Biochemist: The residue that stands out at this site is a cysteine, set among serines in an exposed loop. The target is SH3 domain-binding glutamic acid-rich-like protein 1, and the binder is a 71-residue minibinder.

The target sequence is MGPSLPSHPGHAPFSGRLRPLLAPSHAHPPQSLHQPPRMGIKVYIASSSCSTAMKKQQQDVLGFLEANKIEFEEIDIAANEENRKWMRENVPKESRPATGNPLPPRIFNDSRYLGDYEAFFEARENNAVYAFLGLTAPPGSKEAEALAKQQA

The starting binder is SAERERELRKARIDLREEEQGYVTLQRQYAAALRASSSEAGRAKIRTDYNNHLDFVADLMRGYRKRIALLQ

The predicted pose of the binder on its target:
Amino acid sequence: MGPSLPSHPGHAPFSGRLRPLLAPSHAHPPQSLHQPPRMGIKVYIASSSCSTAMKKQQQDVLGFLEANKIEFEEIDIAANEENRKWMRENVPKESRPATGNPLPPRIFNDSRYLGDYEAFFEARENNAVYAFLGLTAPPGSKEAEALAKQQA
Amino acid sequence: SAERERELRKARIDLREEEQGYVTLQRQYAAALRASSSEAGRAKIRTDYNNHLDFVADLMRGYRKRIALLQ
């Protein structure tokens, strides 16, 4: 695992939300006076991937969380080998690919694994993303409405 | 199978895209080193780019393994 050439101006192909590689993450502060105590959502992403598919999946997850004002922390595995190693070690064995290392995006609540893009997409299709994240759906949301209809 | 062929096509596209990104990162690294006026700045550039290049190299290895499996 020798070092190789650095990659600084990863004006990453990931959406206009991404900051320069040398800038701090802008996901959200680690501590906020306005945060519920249960908010520990972390999304592992790669800022320097050039894969169109990976970039789109990452944007779909992050964009949904932002649009719904769900607090989360963005953890960049491309910029930090420790974060990459942690993600690789903490994705459950049954959720790892047959070949290679697990690919982002991967969603955790603190250290508890929640799922990959496919799991997130399925939760969204079923109006169950808040449940998938371990959160209560806001009143008036599509998810709260769908849950109410299922209980009728 | 149609699913196997679809997965193979996706892996080949992903590999090609990351290979192109690797070259772009190397070019950016060389330019950043030339633009740096201090050894401290150059050391930081080396560290930052090494992390990103190592990551992309790992992606390429994974896609190559997947392609070999699916062929």
């Amino acid at each position: 695992m020798g070092p190789s050439l650095p990659s600084h101006p990863g004006h990453a192909p990931f959406s206009g939300r991404l900051r320069p590689l040398l800038a701090p993450s802008h996901a959200h502060p680690p501590q906020s006076l306005h945060q519920p105590p249960r908010m520990g959502i972390k999304v592992y992403i790669a800022s320097s991937s050039c894969s169109t598919a990976m970039k789109k999946q990452q944007q779909d997850v992050l964009g949904f969380l932002e649009a719904n004002k769900i607090e989360f922390e963005e953890i960049d595995i491309a910029a930090n080998e420790e974060n990459r190693k942690w993600m690789r070690e903490n994705v459950p064995k049954e959720s790892r690919p047959a070949t290679g290392n697990p690919l982002p995006p991967r969603i955790f609540n603190d250290s508890r694994y929640l799922g990959d893009y496919e799991a997130f997409f399925e939760a969204r299709e079923n109006n169950a993303v808040y449940a998938f994240l371990g959160l209560t759906a806001p009143p008036g949301s599509k998810e709260a409405e769908a849950l109410a209809k299922q209980q009728a | 199978s149609a699913e196997r062929e679809r997965e193979l096509r996706k892996a080949r596209i992903d590999l090609r895209e990351e290979e192109q990104g690797y070259v772009t990162l190397q070019r950016q690294y060389a330019a950043a080193l030339r633009a740096s006026s201090s050894e401290a700045g150059r050391a930081k550039i080396r560290t930052d780019y090494n992390n990103h290049l190592d990551f992309v190299a790992d992606l390429m290895r994974g896609y190559r393994k997947r392609i070999a499996l699916l062929q």

How do they meet?

Structural biologist: Binder helix 1 lies along the target's Ser49 to Thr52, while helix 2 reaches the target's Ser48, Ala78, Ala79, Arg84, Asn101 and Leu103. The structures are computed, and so is every verdict on whether a mutation helps, harms or spares binding; nothing is measured. Each mutant is compared with the incumbent, the best design so far.

Biochemist: Take binder Asn51 to Gln, in helix 2. The asparagine hydrogen-bonds to the backbone of target Ala79.

Structural biologist: The calculation strongly disfavors it, and yields no trustworthy placement of the binder. The amide survives, but an extra methylene probably carries it past its backbone partner.

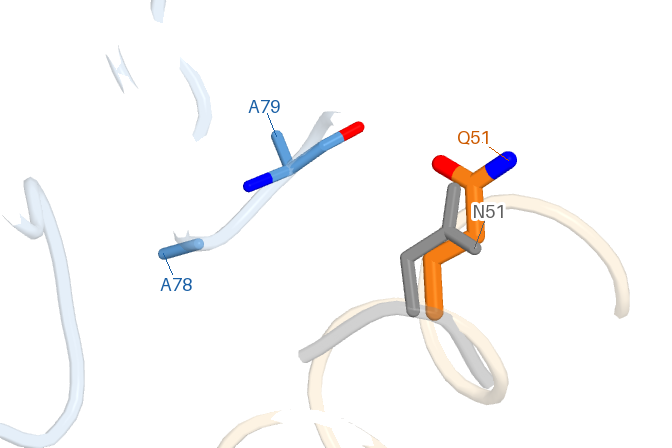
Asn51 to Gln beside target Ala78 and Ala79, with the old side chain gray, the new one orange and target residues blue. These views use one predicted model apiece and draw its polar contacts as dashes; a bond that most other predictions lack is treated as absent in the text.

Biochemist: What about Asn51 to Met, at that same contact with target Ala79?

Structural biologist: The predicted effect is strongly negative, again without a reliable pose. Methionine is longer and lacks the amide, so both results suggest a need for a short polar group.

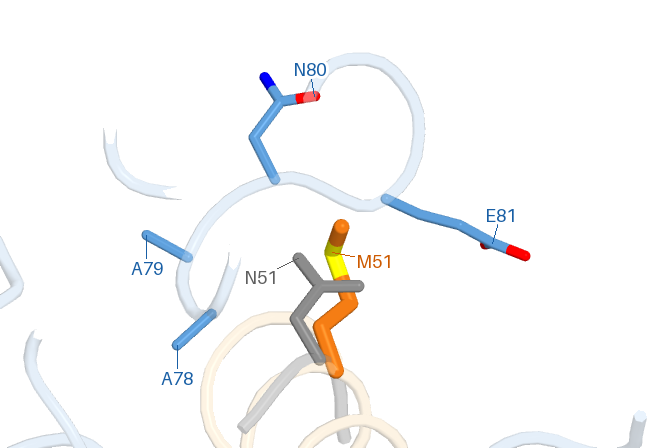
Asn51 to Met, overlaid on the earlier pose, near target Ala78, Ala79, Asn80 and Glu81.

Biochemist: Binder Leu59 to Phe, also in helix 2? The leucine only grazes target Ser49, Met54 and Leu103.

Structural biologist: This mutant is predicted to bind far more weakly, and its position on the target is uncertain. The ring may be hard to accommodate in this particular design, though there are no dependable contacts to check.

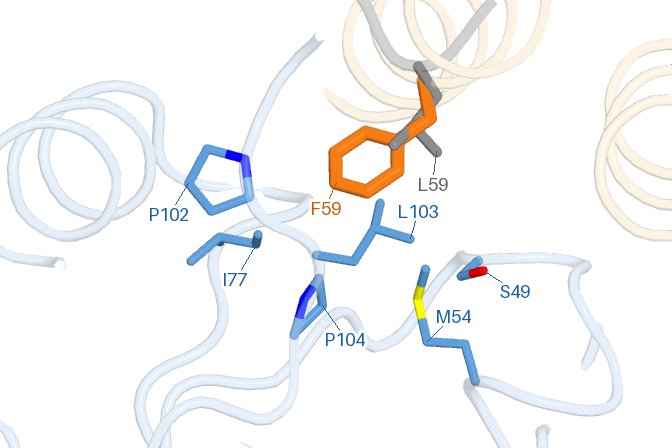
Leu59 to Phe among target Ser49, Met54, Ile77 and Leu103.

Biochemist: Now Tyr49 to Ile with Val56 to Ile, both in helix 2. The tyrosine brushes target Ser4, and the valine target Ser48.

Structural biologist: The pair is predicted to be tolerated, with no real gain, so the incumbent stays. The binder shifts, its Ile49 has no lasting contact, and its Ile56 still just brushes target Ser48. Marginal contacts presumably leave little to lose.

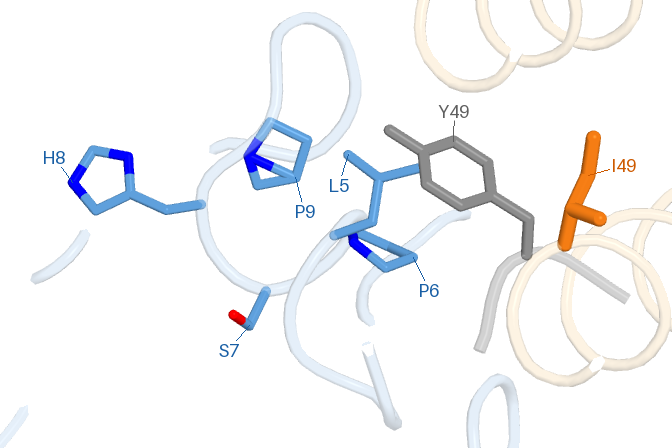
Tyr49 to Ile near the target stretch from Leu5 to Pro9.

Biochemist: And Leu25 to Ile with Asp58 to Gln? Leu25, in helix 1, has no consistent partner, while Asp58, in helix 2, hydrogen-bonds to target Asn101.

Structural biologist: Together they are predicted to be very damaging, and no convincing complex emerges. Removing a negative charge near target Arg84 and Arg88 could hurt, but so could a beta-branched residue in a helix. The two cannot be separated here.

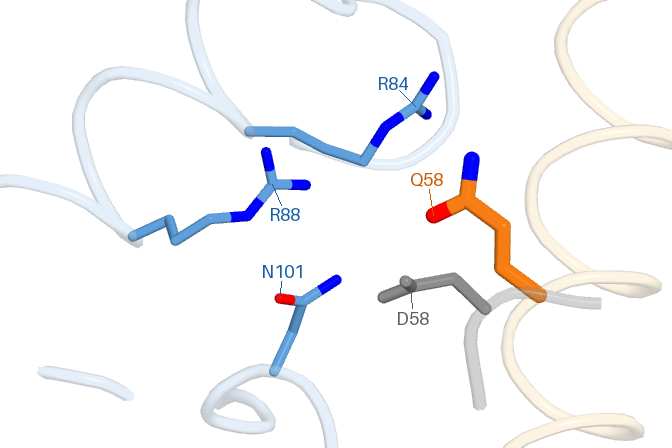
Asp58 to Gln near target Arg84, Arg88 and Asn101.

Biochemist: What does Val56 to Lys do? That is the binder valine skimming target Ser48.

Structural biologist: The calculation favors it, and this mutant becomes the incumbent. The pose moves, and the lysine lightly touches target Ser48 and Cys50. A long, flexible side chain with a polar tip may suit this loop better than valine or isoleucine, although such faint contacts explain little.

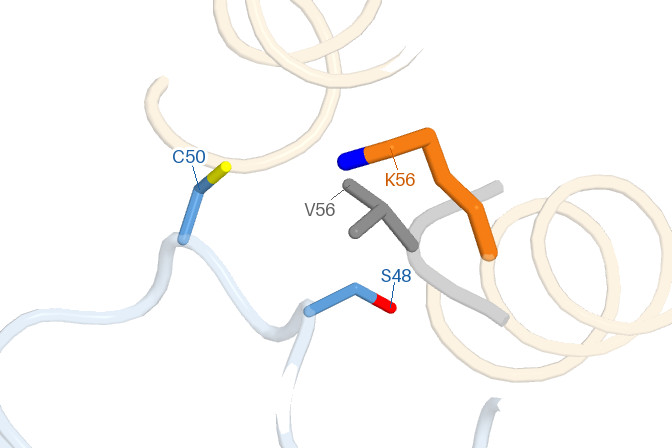
Val56 to Lys beside target Ser48 and Cys50.

Biochemist: With Lys56 in place, how does Asn51 to Gln fare? The binder's asparagine now rests against target Ala79 as well as bonding to its backbone.

Structural biologist: It is predicted to bind much more weakly, once more with no dependable pose. Seeing this in both backgrounds strengthens the inference that side-chain length matters here.

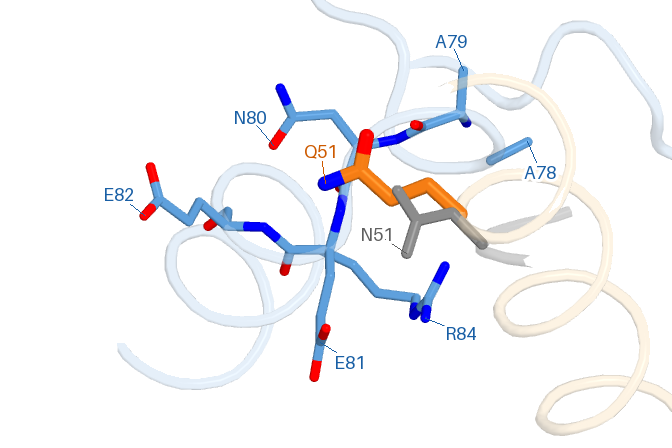
Asn51 to Gln, overlaid on the earlier pose, near target Ala78, Ala79, Glu81 and Arg84.

Biochemist: Consider Tyr29 to Ile, in helix 1. The tyrosine makes no sustained contact with the target.

Structural biologist: The predicted effect is large and negative. The binder moves, and the isoleucine finds no partner either, so contacts don't explain it. The tyrosine might support the binder's own fold.

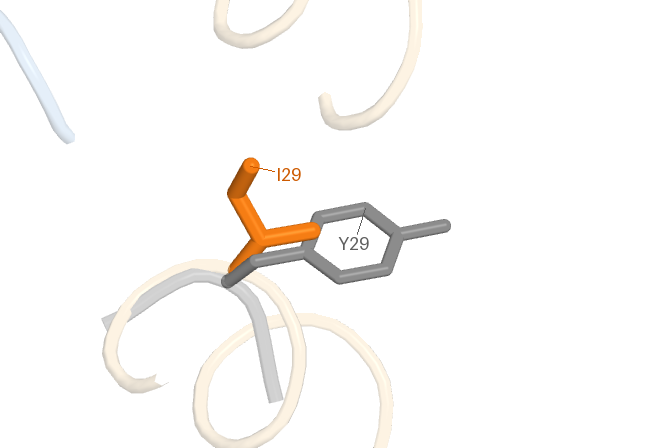
Tyr29 to Ile, with the old binder overlaid on the new pose and no target residue near enough to draw.

Biochemist: How about Leu25 to Phe with Arg66 to Glu? Leu25 now grazes target Ser48, and Arg66, in helix 2, grazes target Thr99.

Structural biologist: The combination is predicted to be advantageous, and both mutations join Lys56 in the incumbent. In the shifted pose, binder Phe25 lies against target Leu5, while Glu66 still only skims target Thr99. Binder Lys56 now presses against target Ser48 and hydrogen-bonds to its backbone. A ring meeting a leucine is a plausible hydrophobic gain, but the charge reversal may contribute too.

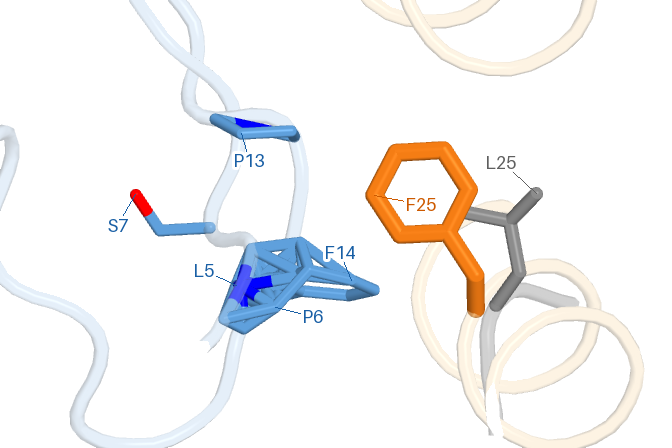
Leu25 to Phe near target Leu5, Pro6, Pro13 and Phe14, with the old binder overlaid on the new pose.

Biochemist: Then Tyr63 to Leu, in helix 2? The tyrosine sits against target Leu103.

Structural biologist: That is disfavored by the calculation. The leucine holds no steady contact, and as the binder shifts, its Lys56 and Lys65 lose their packing against target Ser48 and Thr99, respectively. Leucine is hydrophobic but probably lacks the reach.

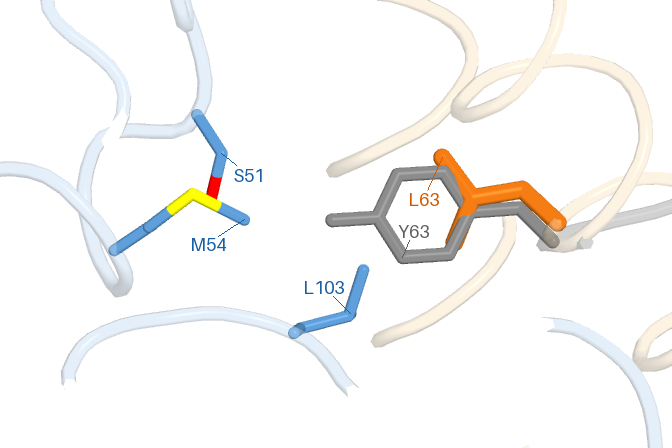
Tyr63 to Leu near target Ser51, Met54 and Leu103.

Biochemist: In helix 1, Asp14 hydrogen-bonds to target Ser51. What happens with Asp14 to Arg?

Structural biologist: Weaker binding is predicted. The pose changes and the arginine merely brushes the target serine. A short carboxylate readily accepts a hydrogen bond from a hydroxyl, and a long cation seems a poor substitute.

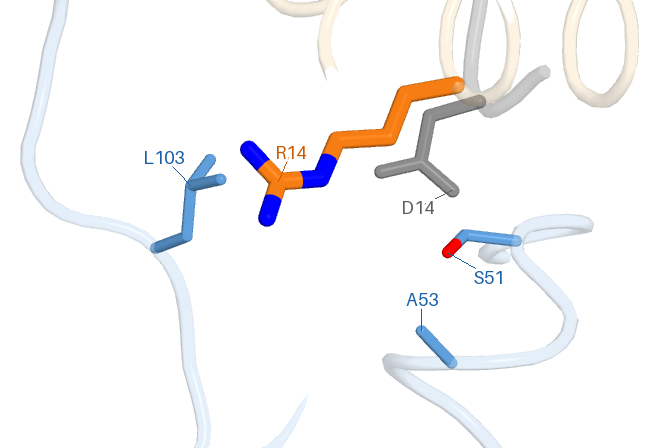
Asp14 to Arg near target Ser51, Ala53 and Leu103.

Biochemist: And Asp14 to Leu, at the same bond to target Ser51?

Structural biologist: The calculation disfavors it heavily. Leucine hardly reaches the serine, and its side chain cannot hydrogen-bond. In the altered pose, binder Phe55 gains contact with target Ser49 and binder Asp58 forms a salt bridge with target Arg88, while binder Lys65 leaves target Thr99. Those gains apparently cannot make up for the losses.

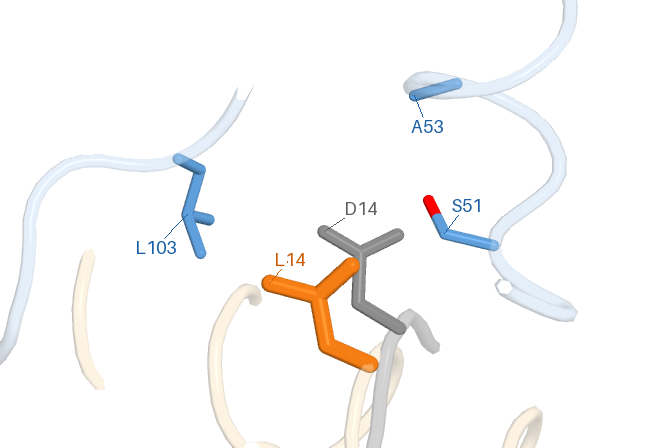
Asp14 to Leu near target Ser51, Ala53 and Leu103.

Biochemist: Take His52 to Met with Tyr63 to His. His52, in helix 2, hydrogen-bonds to target Ser48 and nestles against it, Ala78 and Ala79. Tyr63 leans on target Leu103.

Structural biologist: The predicted effect is negative. Methionine keeps those neighbors and gains a backbone-to-backbone bond with target Ala78, but loses the hydrogen bond to Ser48. Binder His63 only grazes target Leu103, and the shift costs binder Glu18 its packing against target Ser49. Either mutation could be responsible.

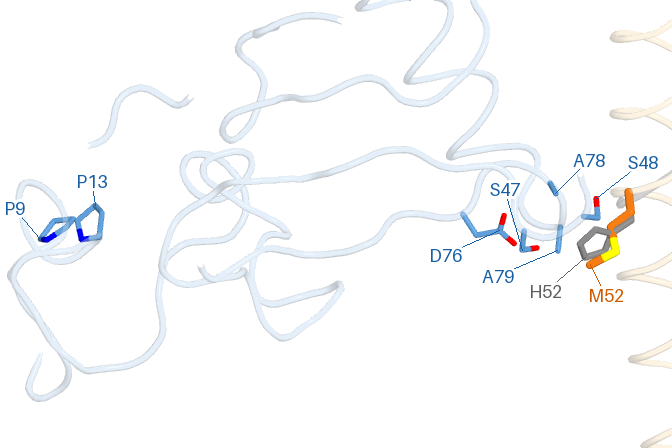
His52 to Met near target Ser48, Asp76, Ala78 and Ala79.

Biochemist: What of Glu18 to Tyr with Phe55 to Trp? Glu18, in helix 1, lies against target Ser49 and Cys50, hydrogen-bonding to Ser49 and the backbone of Cys50 and Ser51. Phe55, in helix 2, contacts target Ala46, Ile77, Ala78 and Arg84.

Structural biologist: This mutant is predicted to be severely damaging, with no credible pose. Tyrosine probably cannot replace a carboxylate gripping the loop backbone, and tryptophan may overfill its space. Neither is tested alone.

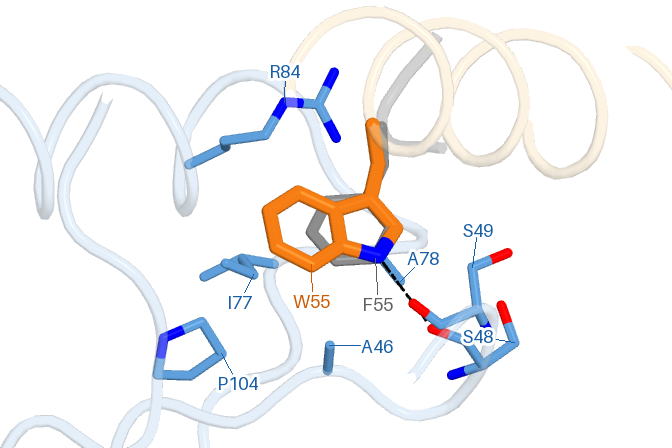
Phe55 to Trp among target Ala46, Ser49, Ile77, Ala78 and Arg84.

Biochemist: Now Phe25 to Leu with His52 to Lys. Phe25 touches target Leu5, and His52 has its bond to target Ser48 and its seat by Ala78 and Ala79.

Structural biologist: The pair is strongly disfavored by the calculation. Binder Leu25 has no regular partner. Lys52 touches target Ala79 and bonds backbone to backbone with Ala78, but loses Ser48. As the pose moves, binder Glu18 and Lys56 also stop packing against the serine loop. Both mutations remove contacts, so both may contribute.

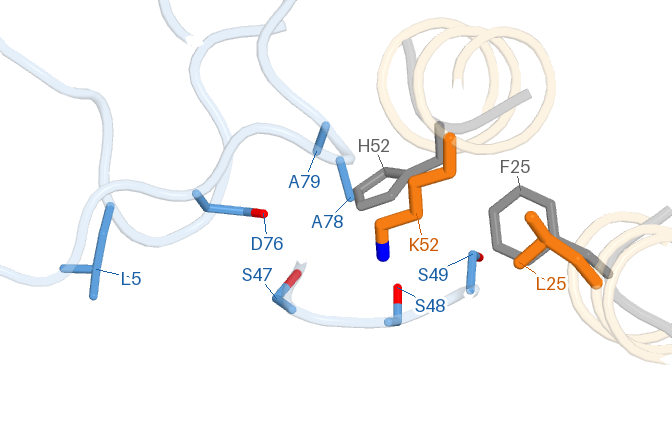
His52 to Lys and Phe25 to Leu near target Leu5, Ser48, Ala78 and Ala79.

Biochemist: How does Tyr29 to Lys come out? The tyrosine still has no steady target partner.

Structural biologist: It is predicted to bind far more weakly. The lysine finds no lasting contact, though the shift brings binder Phe25 against target Ser48. As with isoleucine, contacts offer no explanation, and a role for the ring within the binder remains a guess.

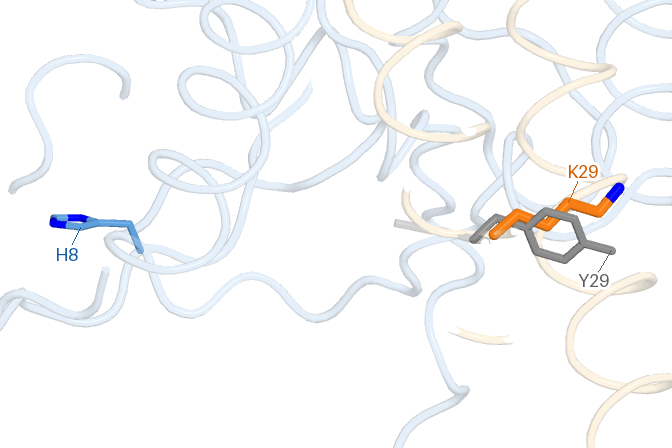
Tyr29 to Lys near target His8.

Biochemist: And Phe25 to Ala by itself, where the ring meets target Leu5?

Structural biologist: The predicted effect is sharply negative. The binder shifts and alanine makes no stable contact. This isolates position 25 and suggests that its bulk matters, though it doesn't show whether Glu66 helps.

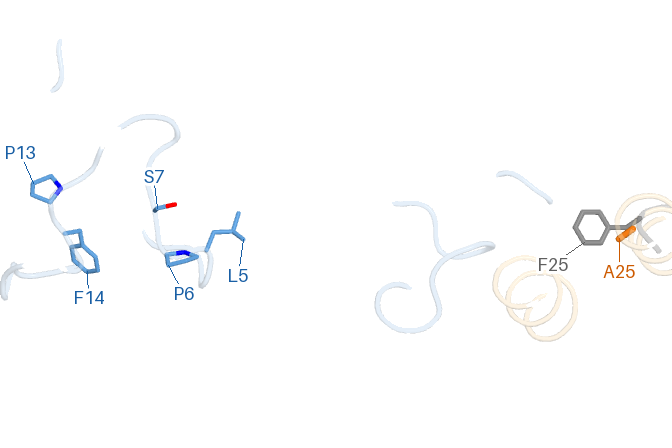
Phe25 to Ala near target Leu5, Pro6, Pro13 and Phe14.

Biochemist: What about Leu59 to Phe in the present incumbent? The leucine now rests against target Met54.

Structural biologist: Here it is predicted to bind more tightly, and it becomes the incumbent. The ring settles among target Met54, Ile77, Arg84, Asn101, Leu103 and Pro104, apparently filling a largely hydrophobic hollow. With the shift, binder Phe55 gains target Ser49 and binder Asp58 forms a salt bridge with target Arg88, although binder Lys56 loses its packing against target Ser48. The same mutation is strongly disfavored in the starting design, so the intervening mutations presumably position the helix to admit the ring.

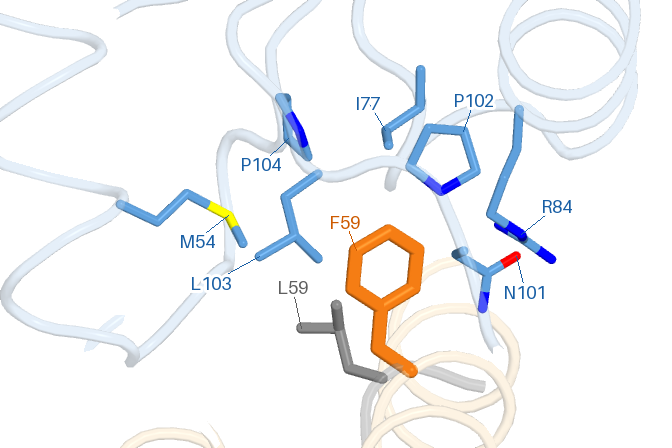
Leu59 to Phe among target Met54, Ile77, Arg84, Asn101, Leu103 and Pro104.

Biochemist: Consider Glu18 to Tyr with Gly21 to Ala, both in helix 1. Glu18 lies against target Ser49 and Cys50 and bonds to the backbone of Cys50 and Ser51. Gly21 just brushes target Cys50.

Structural biologist: They are predicted to be highly damaging, and the binder cannot be placed with confidence. Both mutants carrying Tyr18 fare this way, which casts suspicion on losing the glutamate, but the added methyl could also crowd the target's cysteine.

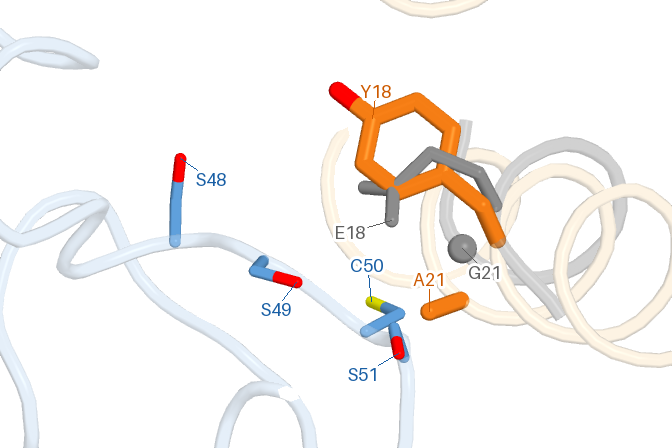
Glu18 to Tyr and Gly21 to Ala, overlaid on the earlier pose, beside target Ser48, Ser49, Cys50 and Ser51.

Biochemist: Which design is best overall?

Structural biologist: The one carrying Leu25 to Phe, Val56 to Lys, Leu59 to Phe and Arg66 to Glu. It is predicted to bind far more tightly than the starting design, with a confidently modelled interface.

Its sequence is SAERERELRKARIDLREEEQGYVTFQRQYAAALRASSSEAGRAKIRTDYNNHLDFKADFMRGYRKEIALLQ

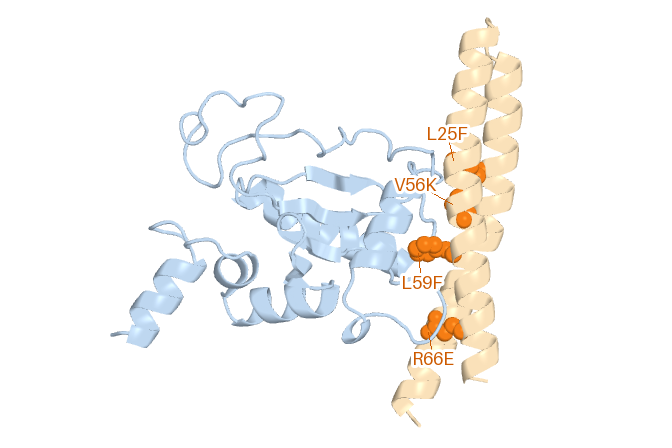
The whole final complex, with the target pale blue, the binder pale orange and side chains that differ from the start shown as orange spheres.

Biochemist: So what does this target want from a binder?

Structural biologist: Along the target's Ser48 to Thr52, the predictions favor polar partners: binder Asp14 for Ser51, Glu17 for Thr52, Glu18 for the loop backbone, and His52 and Lys56 for Ser48. They favor the short amide of binder Asn51 at target Ala79, and retain the acidic Asp58 by target Arg84, Arg88 and Asn101. For Glu17, Glu18, His52 and Asp58, that rests on modelled contacts or paired mutations.

The packing falls largely to aromatic rings: binder Phe25 on target Leu5, Phe55 by Ala46 and Ala78, Tyr63 on Leu103, and Phe59 between Met54, Ile77 and Pro104, though that ring is favored only with the other retained mutations present. The predictions argue against lengthening binder Asn51, trading Asp14 for a basic or greasy residue, shrinking the rings at 25 and 63, or replacing Tyr29 just because it makes no steady contact with the target.